# Side-chain swaps in a nanobody modelled against a Deinococcus methyltransferase domain

A helical lysine, flanked by leucines, stands out in the binding site examined here. The target is a Deinococcus protein containing the DNA binding domain of a methylated-DNA-[protein]-cysteine S-methyltransferase, and the binder is a nanobody (VHH). All structures and effects below are computed rather than measured, and real binding may differ.

Target sequence: MKYTGTSMDEAFKKAVVQVVLGIPYGQTMSYGGVALEAGYPGYARHVGNLLAGLSEDDAFEVPWHRVINRSRGISTYRRGIGDLQRKLLVAEGVTFKGEKIAKEHFLG

Starting nanobody: QVQLVESGGGLVQAGGSLRLSCAASGSISRIVFMGWYRQAPGKERELVAAIFPRGRTNYADSVKGRFTISRDNAKNTVYLQMNSLKPEDTAVYYCNFLLLGGSGGRFSADDYWGKGTPVTVSS

Predicted starting complex, target first:
Amino acid sequence: MKYTGTSMDEAFKKAVVQVVLGIPYGQTMSYGGVALEAGYPGYARHVGNLLAGLSEDDAFEVPWHRVINRSRGISTYRRGIGDLQRKLLVAEGVTFKGEKIAKEHFLG
Amino acid sequence: QVQLVESGGGLVQAGGSLRLSCAASGSISRIVFMGWYRQAPGKERELVAAIFPRGRTNYADSVKGRFTISRDNAKNTVYLQMNSLKPEDTAVYYCNFLLLGGSGGRFSADDYWGKGTPVTVSS
């Protein structure tokens, strides 16, 4: 038997959560950037699905609000929480130019 | 339910100081952040200062170095010390507590606002 580690889903979750926890206060990263840093290039949609599925406790502790789309915009308006994400980012000092997060707050 | 009561506003001459207080009562759940906003006539409400549970703070550029946000966790109270006041600081100041929502589950937040306390800075 050659199974030697965490399942693919568990390994992916652990890696993504670690990357997101490492995003500094007042900074943001794209879903694709998180996927790349987690070692899963091309998995931006999977990152989005994972963050949308966080437990209540994880949603409180994991700074999901610091993850935005590659155009520096908030994608969570479709889920009815875009205003919450914007409020959290503004409270951390993130500035907006229109609907886009300013480039100085974007890590990639 | 949470009720927020602001106090400490009033009329002050330019260069003066005021200290706003906001006491929260009721069922205080997980606090995401606490803050002060202000709204001058004809303008949108804007964030003045925010403080997070671990003590991290953020200030609007227009008040940095003059205003200090702080908290007293034992009293569920947040403060705004406003020094070197200018006429452009004239506004109604609102306390805001953002709590992780009990009734809505994950990604749900309860956004509580005080009634506001007027601050007038005369020249």

Numbering is sequential along each chain. Swaps are always in the binder, and each candidate is compared with its parent, the best design up to that point.

## 1. R56I + T57W + R106F

The predicted affinity of R56I + T57W + R106F comes out far behind the parent's. In the parent's CDR2, R56 rests on target Y25 and T57 grazes it, while CDR3 residue R106 hydrogen-bonds to the backbone of target L54 and lies against S55 and E56. The candidate has no reliable pose, and the loss cannot be traced to any single swap.

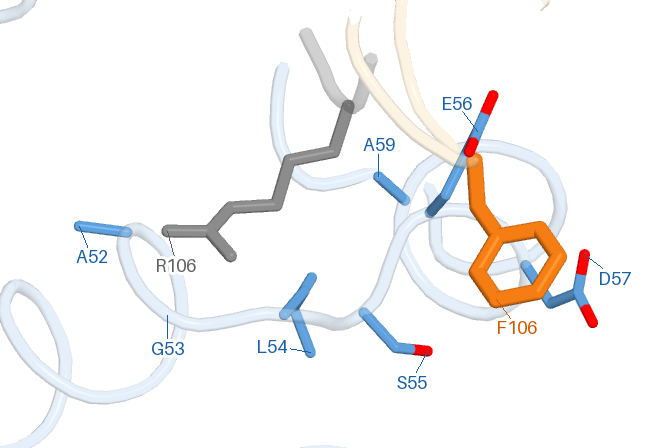
R106F, overlaid on the parent's pose near target L54, S55 and E56, with the old side chain gray, the new one orange and target residues blue. Dashes in these pictures mark polar contacts in a single prediction; the discussion ignores those that don't recur across predictions.

## 2. S29F

With S29F in place, predicted binding stays about level. Neither serine nor phenylalanine at this CDR1 position keeps a steady contact with the target, so the added ring apparently has nothing to bury itself against. The starting design remains the parent.

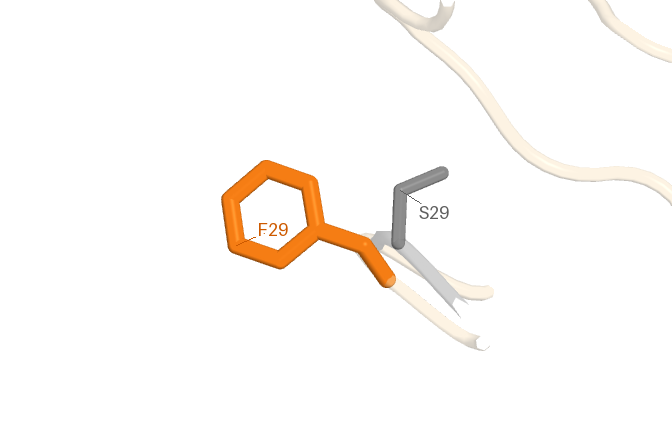
S29F, with no target residue near enough to draw.

## 3. F52V

The model indicates that F52V greatly weakens the interface. The parent's CDR2 phenylalanine lies against target Y25, A91 and E92, spanning a loop and a helix. With valine, no dependable pose emerges, plausibly because a short branched side chain cannot cover the same surface.

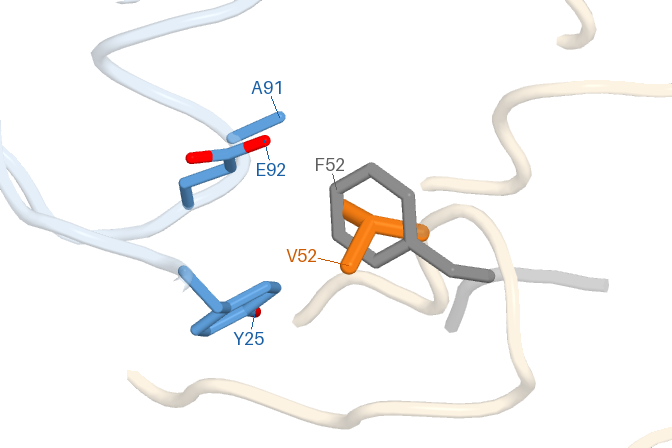
F52V, overlaid on the parent's pose beside target Y25, A91 and E92.

## 4. L98F

Following L98F, the modelled complex shows severely impaired binding. L98 in CDR3 packs against target K87, whose long aliphatic stem suits a nonpolar partner. Phenylalanine is also nonpolar, yet leaves the pose uncertain, which suggests that size and shape matter beside this lysine.

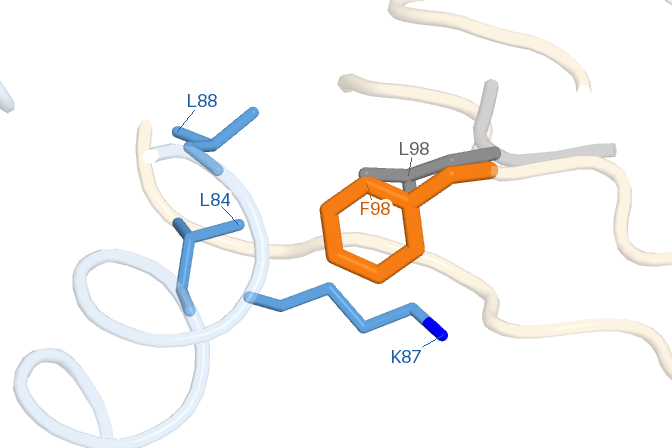
L98F near target L84, K87 and L88.

## 5. V32I + A50G + R56V

The computed affinity of V32I + A50G + R56V comes out roughly even with the parent's. In CDR1, V32 only brushes target F60 and L88, whereas isoleucine packs on F60 and L84. In CDR2, glycine gives up alanine's contact with target A91, and valine replaces arginine against target Y25.

Elsewhere, binder L47 gains target A91, P53 gains F60, and R54 hydrogen-bonds to the backbone of E61. Binder F33 loses target K87, N58 loses E92, and R106 loses its backbone hydrogen bond. Gains and losses appear to cancel, and the swaps are not kept.

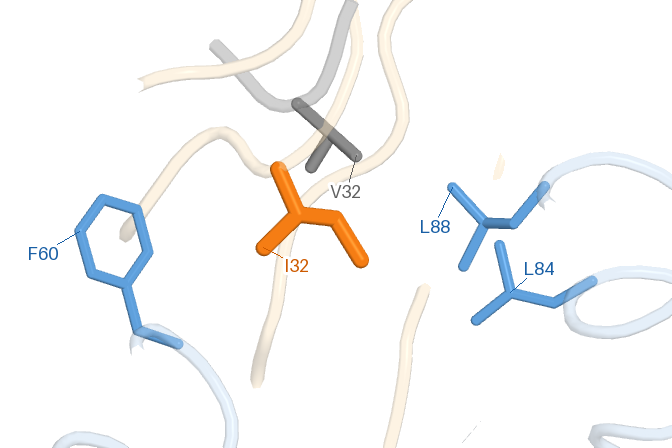
V32I beside target F60, L84 and L88.

## 6. N96Q

With N96Q in place, predicted binding falls sharply. N96 in CDR3 hydrogen-bonds to target K87. Glutamine offers the same amide on a longer stem, but the candidate cannot be placed with confidence, so the bond probably depends on exact reach.

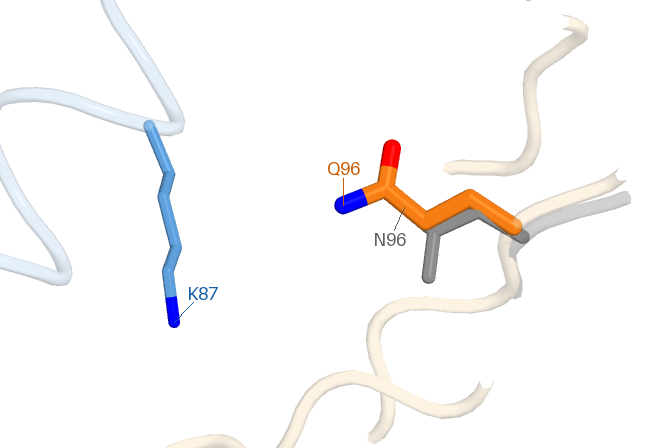
N96Q next to target K87.

## 7. R56L

According to the model, R56L weakens the interface markedly. The parent's arginine packs against target Y25, and with leucine no trustworthy pose is found. Valine was tolerated here alongside other swaps in candidate 5, so arginine is not indispensable, and the contacts do not explain this loss.

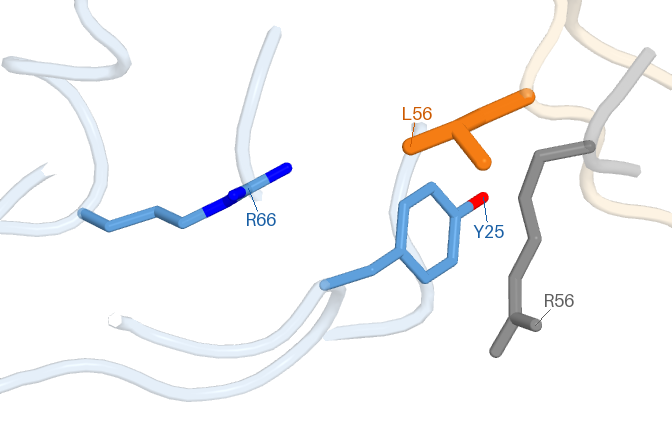
R56L with target Y25 and R66.

## 8. R30N

Following R30N, the complex is predicted to bind far less well. R30 in CDR1 forms a salt bridge with target D57 and packs on F60. Asparagine is short and neutral, likely a poor substitute in both roles, and the pose becomes unreliable.

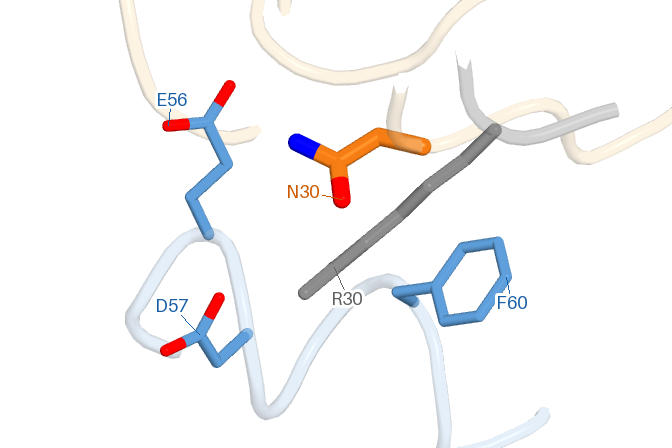
R30N near target E56, D57 and F60.

## 9. R56L + L100N + D111M

The modelled affinity of R56L + L100N + D111M trails the parent's by a wide margin, with no settled pose. In CDR3, L100N puts a polar amide where leucine met target F60, and D111M removes the charge that paired with target K87. Both seem unfavorable, but R56L, beside target Y25, already causes a large predicted loss alone.

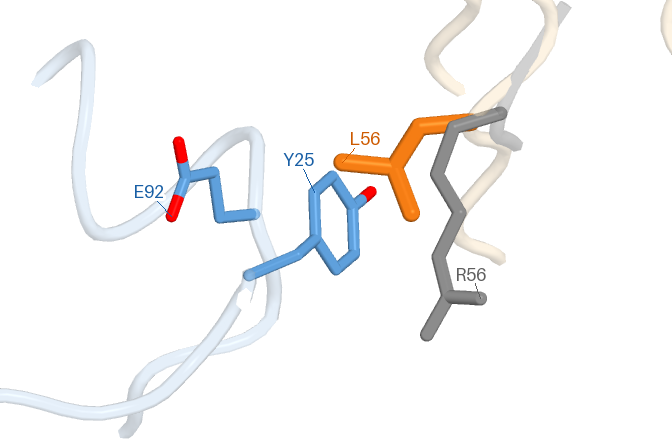
R56L, overlaid on the parent's pose near target Y25 and E92.

## 10. R30K + A50G + F52G

With R30K + A50G + F52G in place, predicted binding drops steeply and the pose is unresolved. Lysine retains the charge with which R30 meets target D57, but the glycines strip CDR2 of side chains that covered target Y25, A91 and E92. Given F52V, removal of the ring is a likely contributor, and lysine cannot be judged separately.

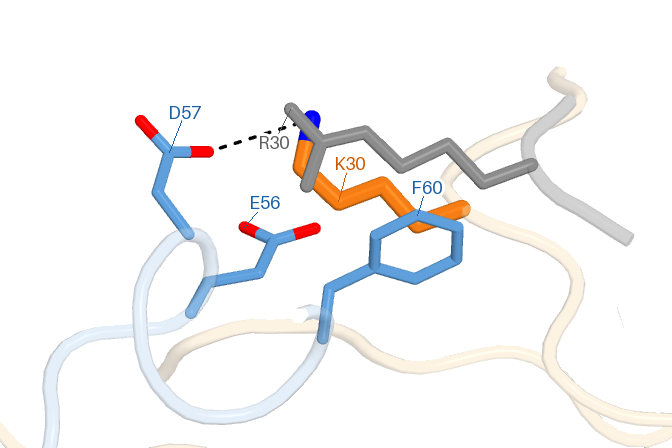
R30K near target E56, D57 and F60.

## 11. N58L + L98D + R106L

The model finds a much weaker interface for N58L + L98D + R106L, and no credible pose. Leucine side chains cannot make the hydrogen bonds from N58 (CDR2) and R106 to the backbones of target A91 and L54, respectively. Aspartate at 98 could in principle pair with target K87, but it sacrifices nonpolar packing. Their individual effects are unknown.

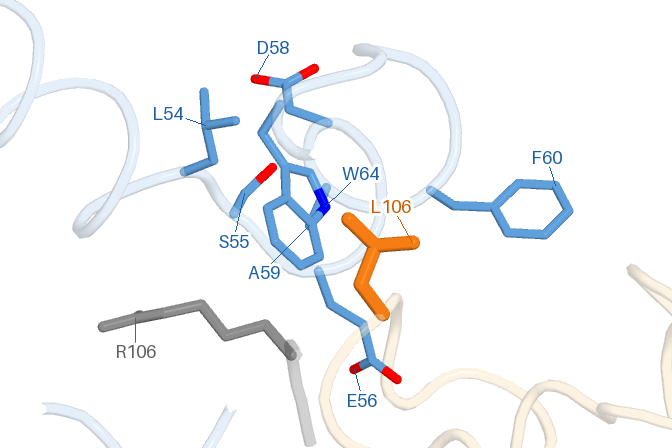
R106L, overlaid on the parent's pose near target L54, S55, E56 and W64.

## 12. R56I

Following R56I, the computed complex shows greatly impaired binding. Isoleucine replaces the arginine that lay against target Y25 and, as with leucine, the pose is lost for reasons the contacts leave unclear. This swap alone could account for the result of candidate 1.

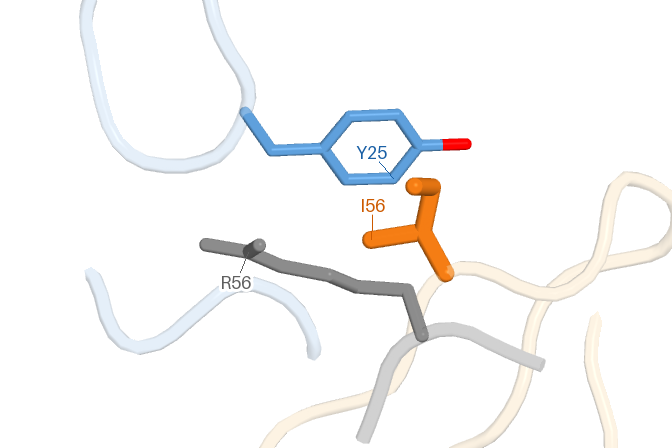
R56I beside target Y25.

## 13. G105N + R106Y + F107K

The expected affinity of G105N + R106Y + F107K comes out behind the parent's. In the parent's CDR3, F107 nestles among target A52, A59, W64 and I81, whereas lysine merely skims I81. Y106 takes over the packing on A59, W64 and I81 and hydrogen-bonds to the backbone of target L51, leaving the contacts that R106 made.

Position 105 only grazes target E56 either way, and binder L100 gains contact with it. This hydrophobic patch seems to favor an aromatic ring, with the tyrosine compensating only in part.

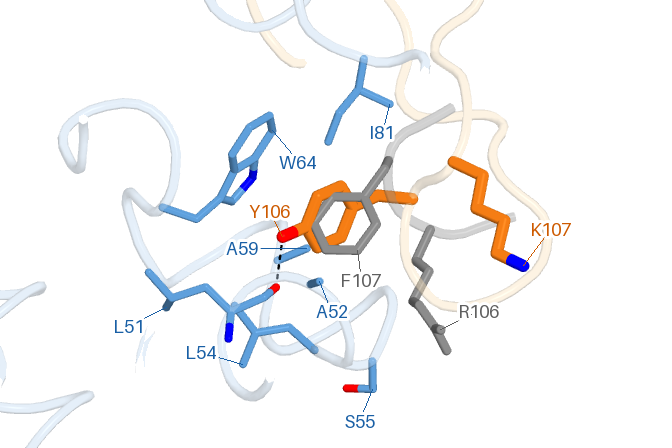
R106Y and F107K among target L51, A52, A59, W64 and I81.

## 14. R56I + L100F + R106A

With R56I + L100F + R106A in place, predicted binding rises, and the candidate becomes the parent. L100 packed only on target F60, while F100 spreads across E56, A59 and F60. A106 still touches target E56 but loses S55 and the hydrogen bond to L54. I56 keeps the contact with target Y25.

The broader packing of F100 is a plausible source of the gain, though no variant isolates it. R56I, damaging alone, is evidently acceptable in this company.

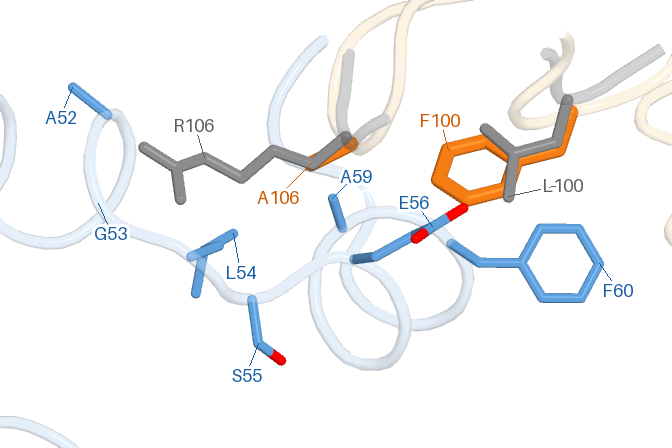
R106A and L100F near target S55, E56, A59 and F60.

## 15. R30Y + I56V + G105F

The model suggests that R30Y + I56V + G105F weakens the interface greatly. Tyrosine preserves the packing of R30 on target F60 but not its salt bridge to D57. Valine still meets target Y25, and F105 finds no steady contact where glycine brushed target E56. The missing salt bridge is the likeliest cause, consistent with R30N.

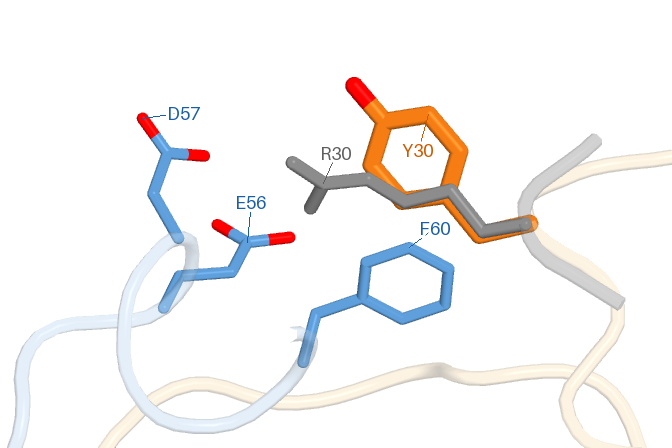
R30Y near target E56, D57 and F60.

## 16. A50Q + N58G + A106V

Following A50Q + N58G + A106V, modelled binding is badly impaired and the pose uncertain. Glutamine may crowd target A91, where alanine sat, and glycine removes the amide that bonded to its backbone. Valine adds bulk beside target E56. Any of these could contribute.

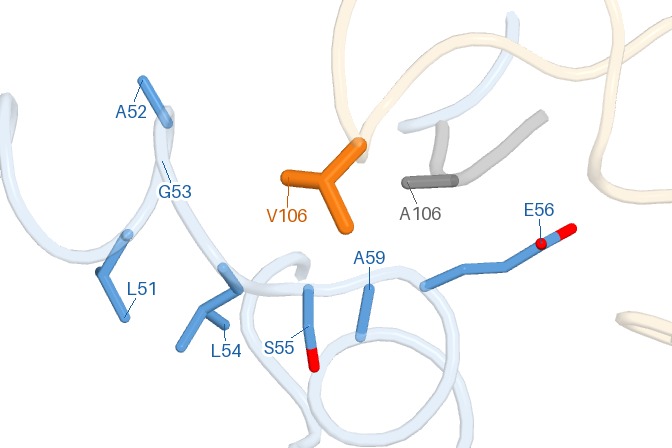
A106V near target L54, S55, E56 and A59.

## 17. D111K

The predicted affinity of D111K falls far short of the parent's. D111 forms a salt bridge with target K87, and the swap sets a positive charge opposite that lysine. No reliable pose remains, in keeping with a lost attraction and probable repulsion.

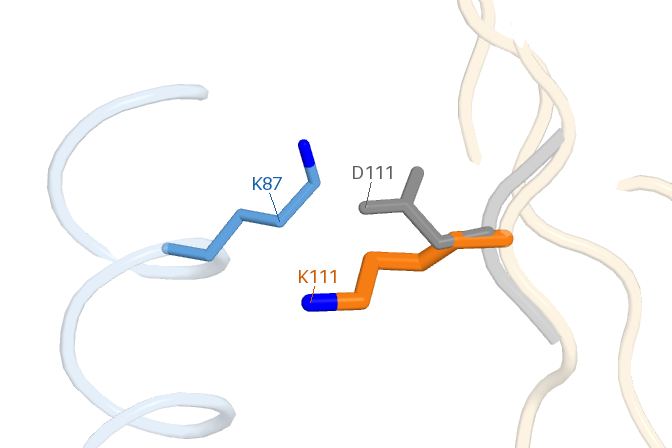
D111K, overlaid on the parent's pose beside target K87.

## 18. R54D

With R54D in place, computed binding rises, and the swap is carried into the new parent. Arginine at this CDR2 position scarcely reaches target Y25, whereas aspartate packs against it and forms a hydrogen bond. A short carboxylate is a natural acceptor for a tyrosine hydroxyl. Binder R30 also gains a salt bridge with target E56, which may share in the improvement.

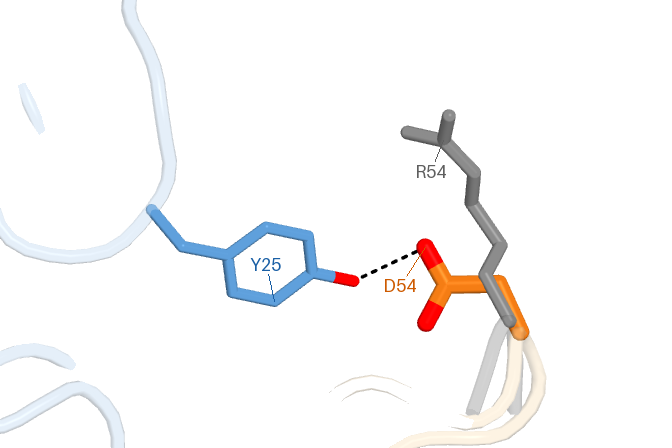
R54D beside target Y25.

## 19. F52W

The model indicates that F52W weakens the interface, and the parent is retained. Tryptophan contacts target Y25, A91 and E92 just as phenylalanine does, but binder R30 loses its salt bridge to target E56. The larger ring may shift how the nanobody sits. The penalty is milder than for valine, suggesting that an aromatic ring suits this site and that phenylalanine is the better size.

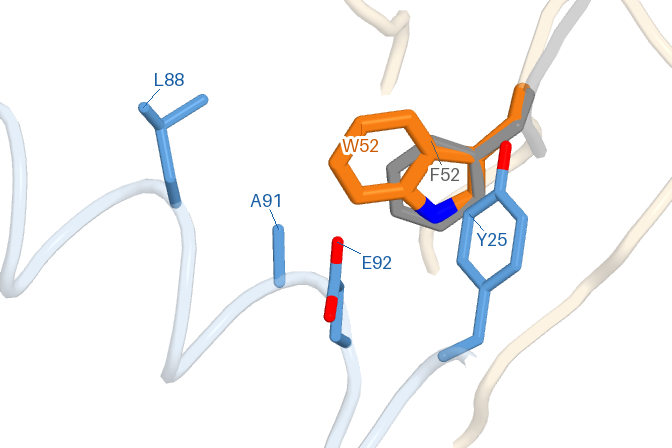
F52W among target Y25, L88, A91 and E92.

## What the predictions favor

The best design is candidate 18, carrying R54D + R56I + L100F + R106A. It has a confidently modelled interface and is predicted to bind far better than the start.

Final nanobody: QVQLVESGGGLVQAGGSLRLSCAASGSISRIVFMGWYRQAPGKERELVAAIFPDGITNYADSVKGRFTISRDNAKNTVYLQMNSLKPEDTAVYYCNFLLFGGSGGAFSADDYWGKGTPVTVSS

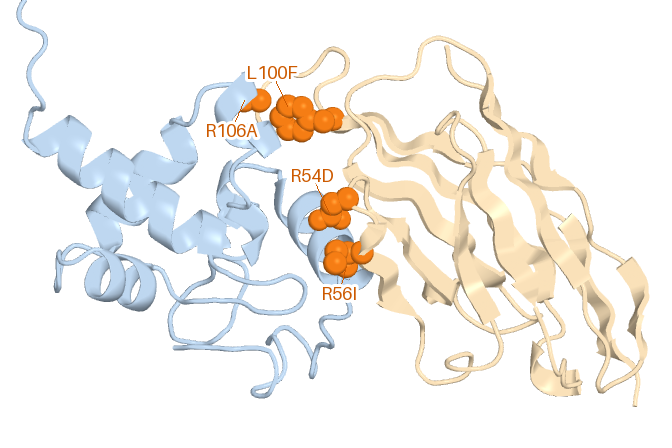
The whole final complex, with the target pale blue, the binder pale orange and side chains that differ from the start as orange spheres.

Around target K87, the predictions favor an acid at binder 111, a short amide at 96 and leucine at 98. Binder F33 and L47, never varied, cover the neighboring helical surface. Near target Y25, A91 and E92, the preferred arrangement is phenylalanine at binder 52 and aspartate at 54, with a small residue at 50 and asparagine at 58 retained.

Target E56, D57 and F60 appear best served by arginine at binder 30 and, less certainly, phenylalanine at 100. The hydrophobic patch around target W64 and I81 suits phenylalanine at binder 107, while arginine at 106 can be given up.

The predictions disfavor a positive charge facing target K87, a neutral residue at binder 30, a larger side chain at 96 or 98, and a smaller or larger one at 52. Aliphatic residues at binder 56 are tolerated only with certain accompanying swaps, and added bulk that does not reach the target, as at binder 29, brings no expected gain.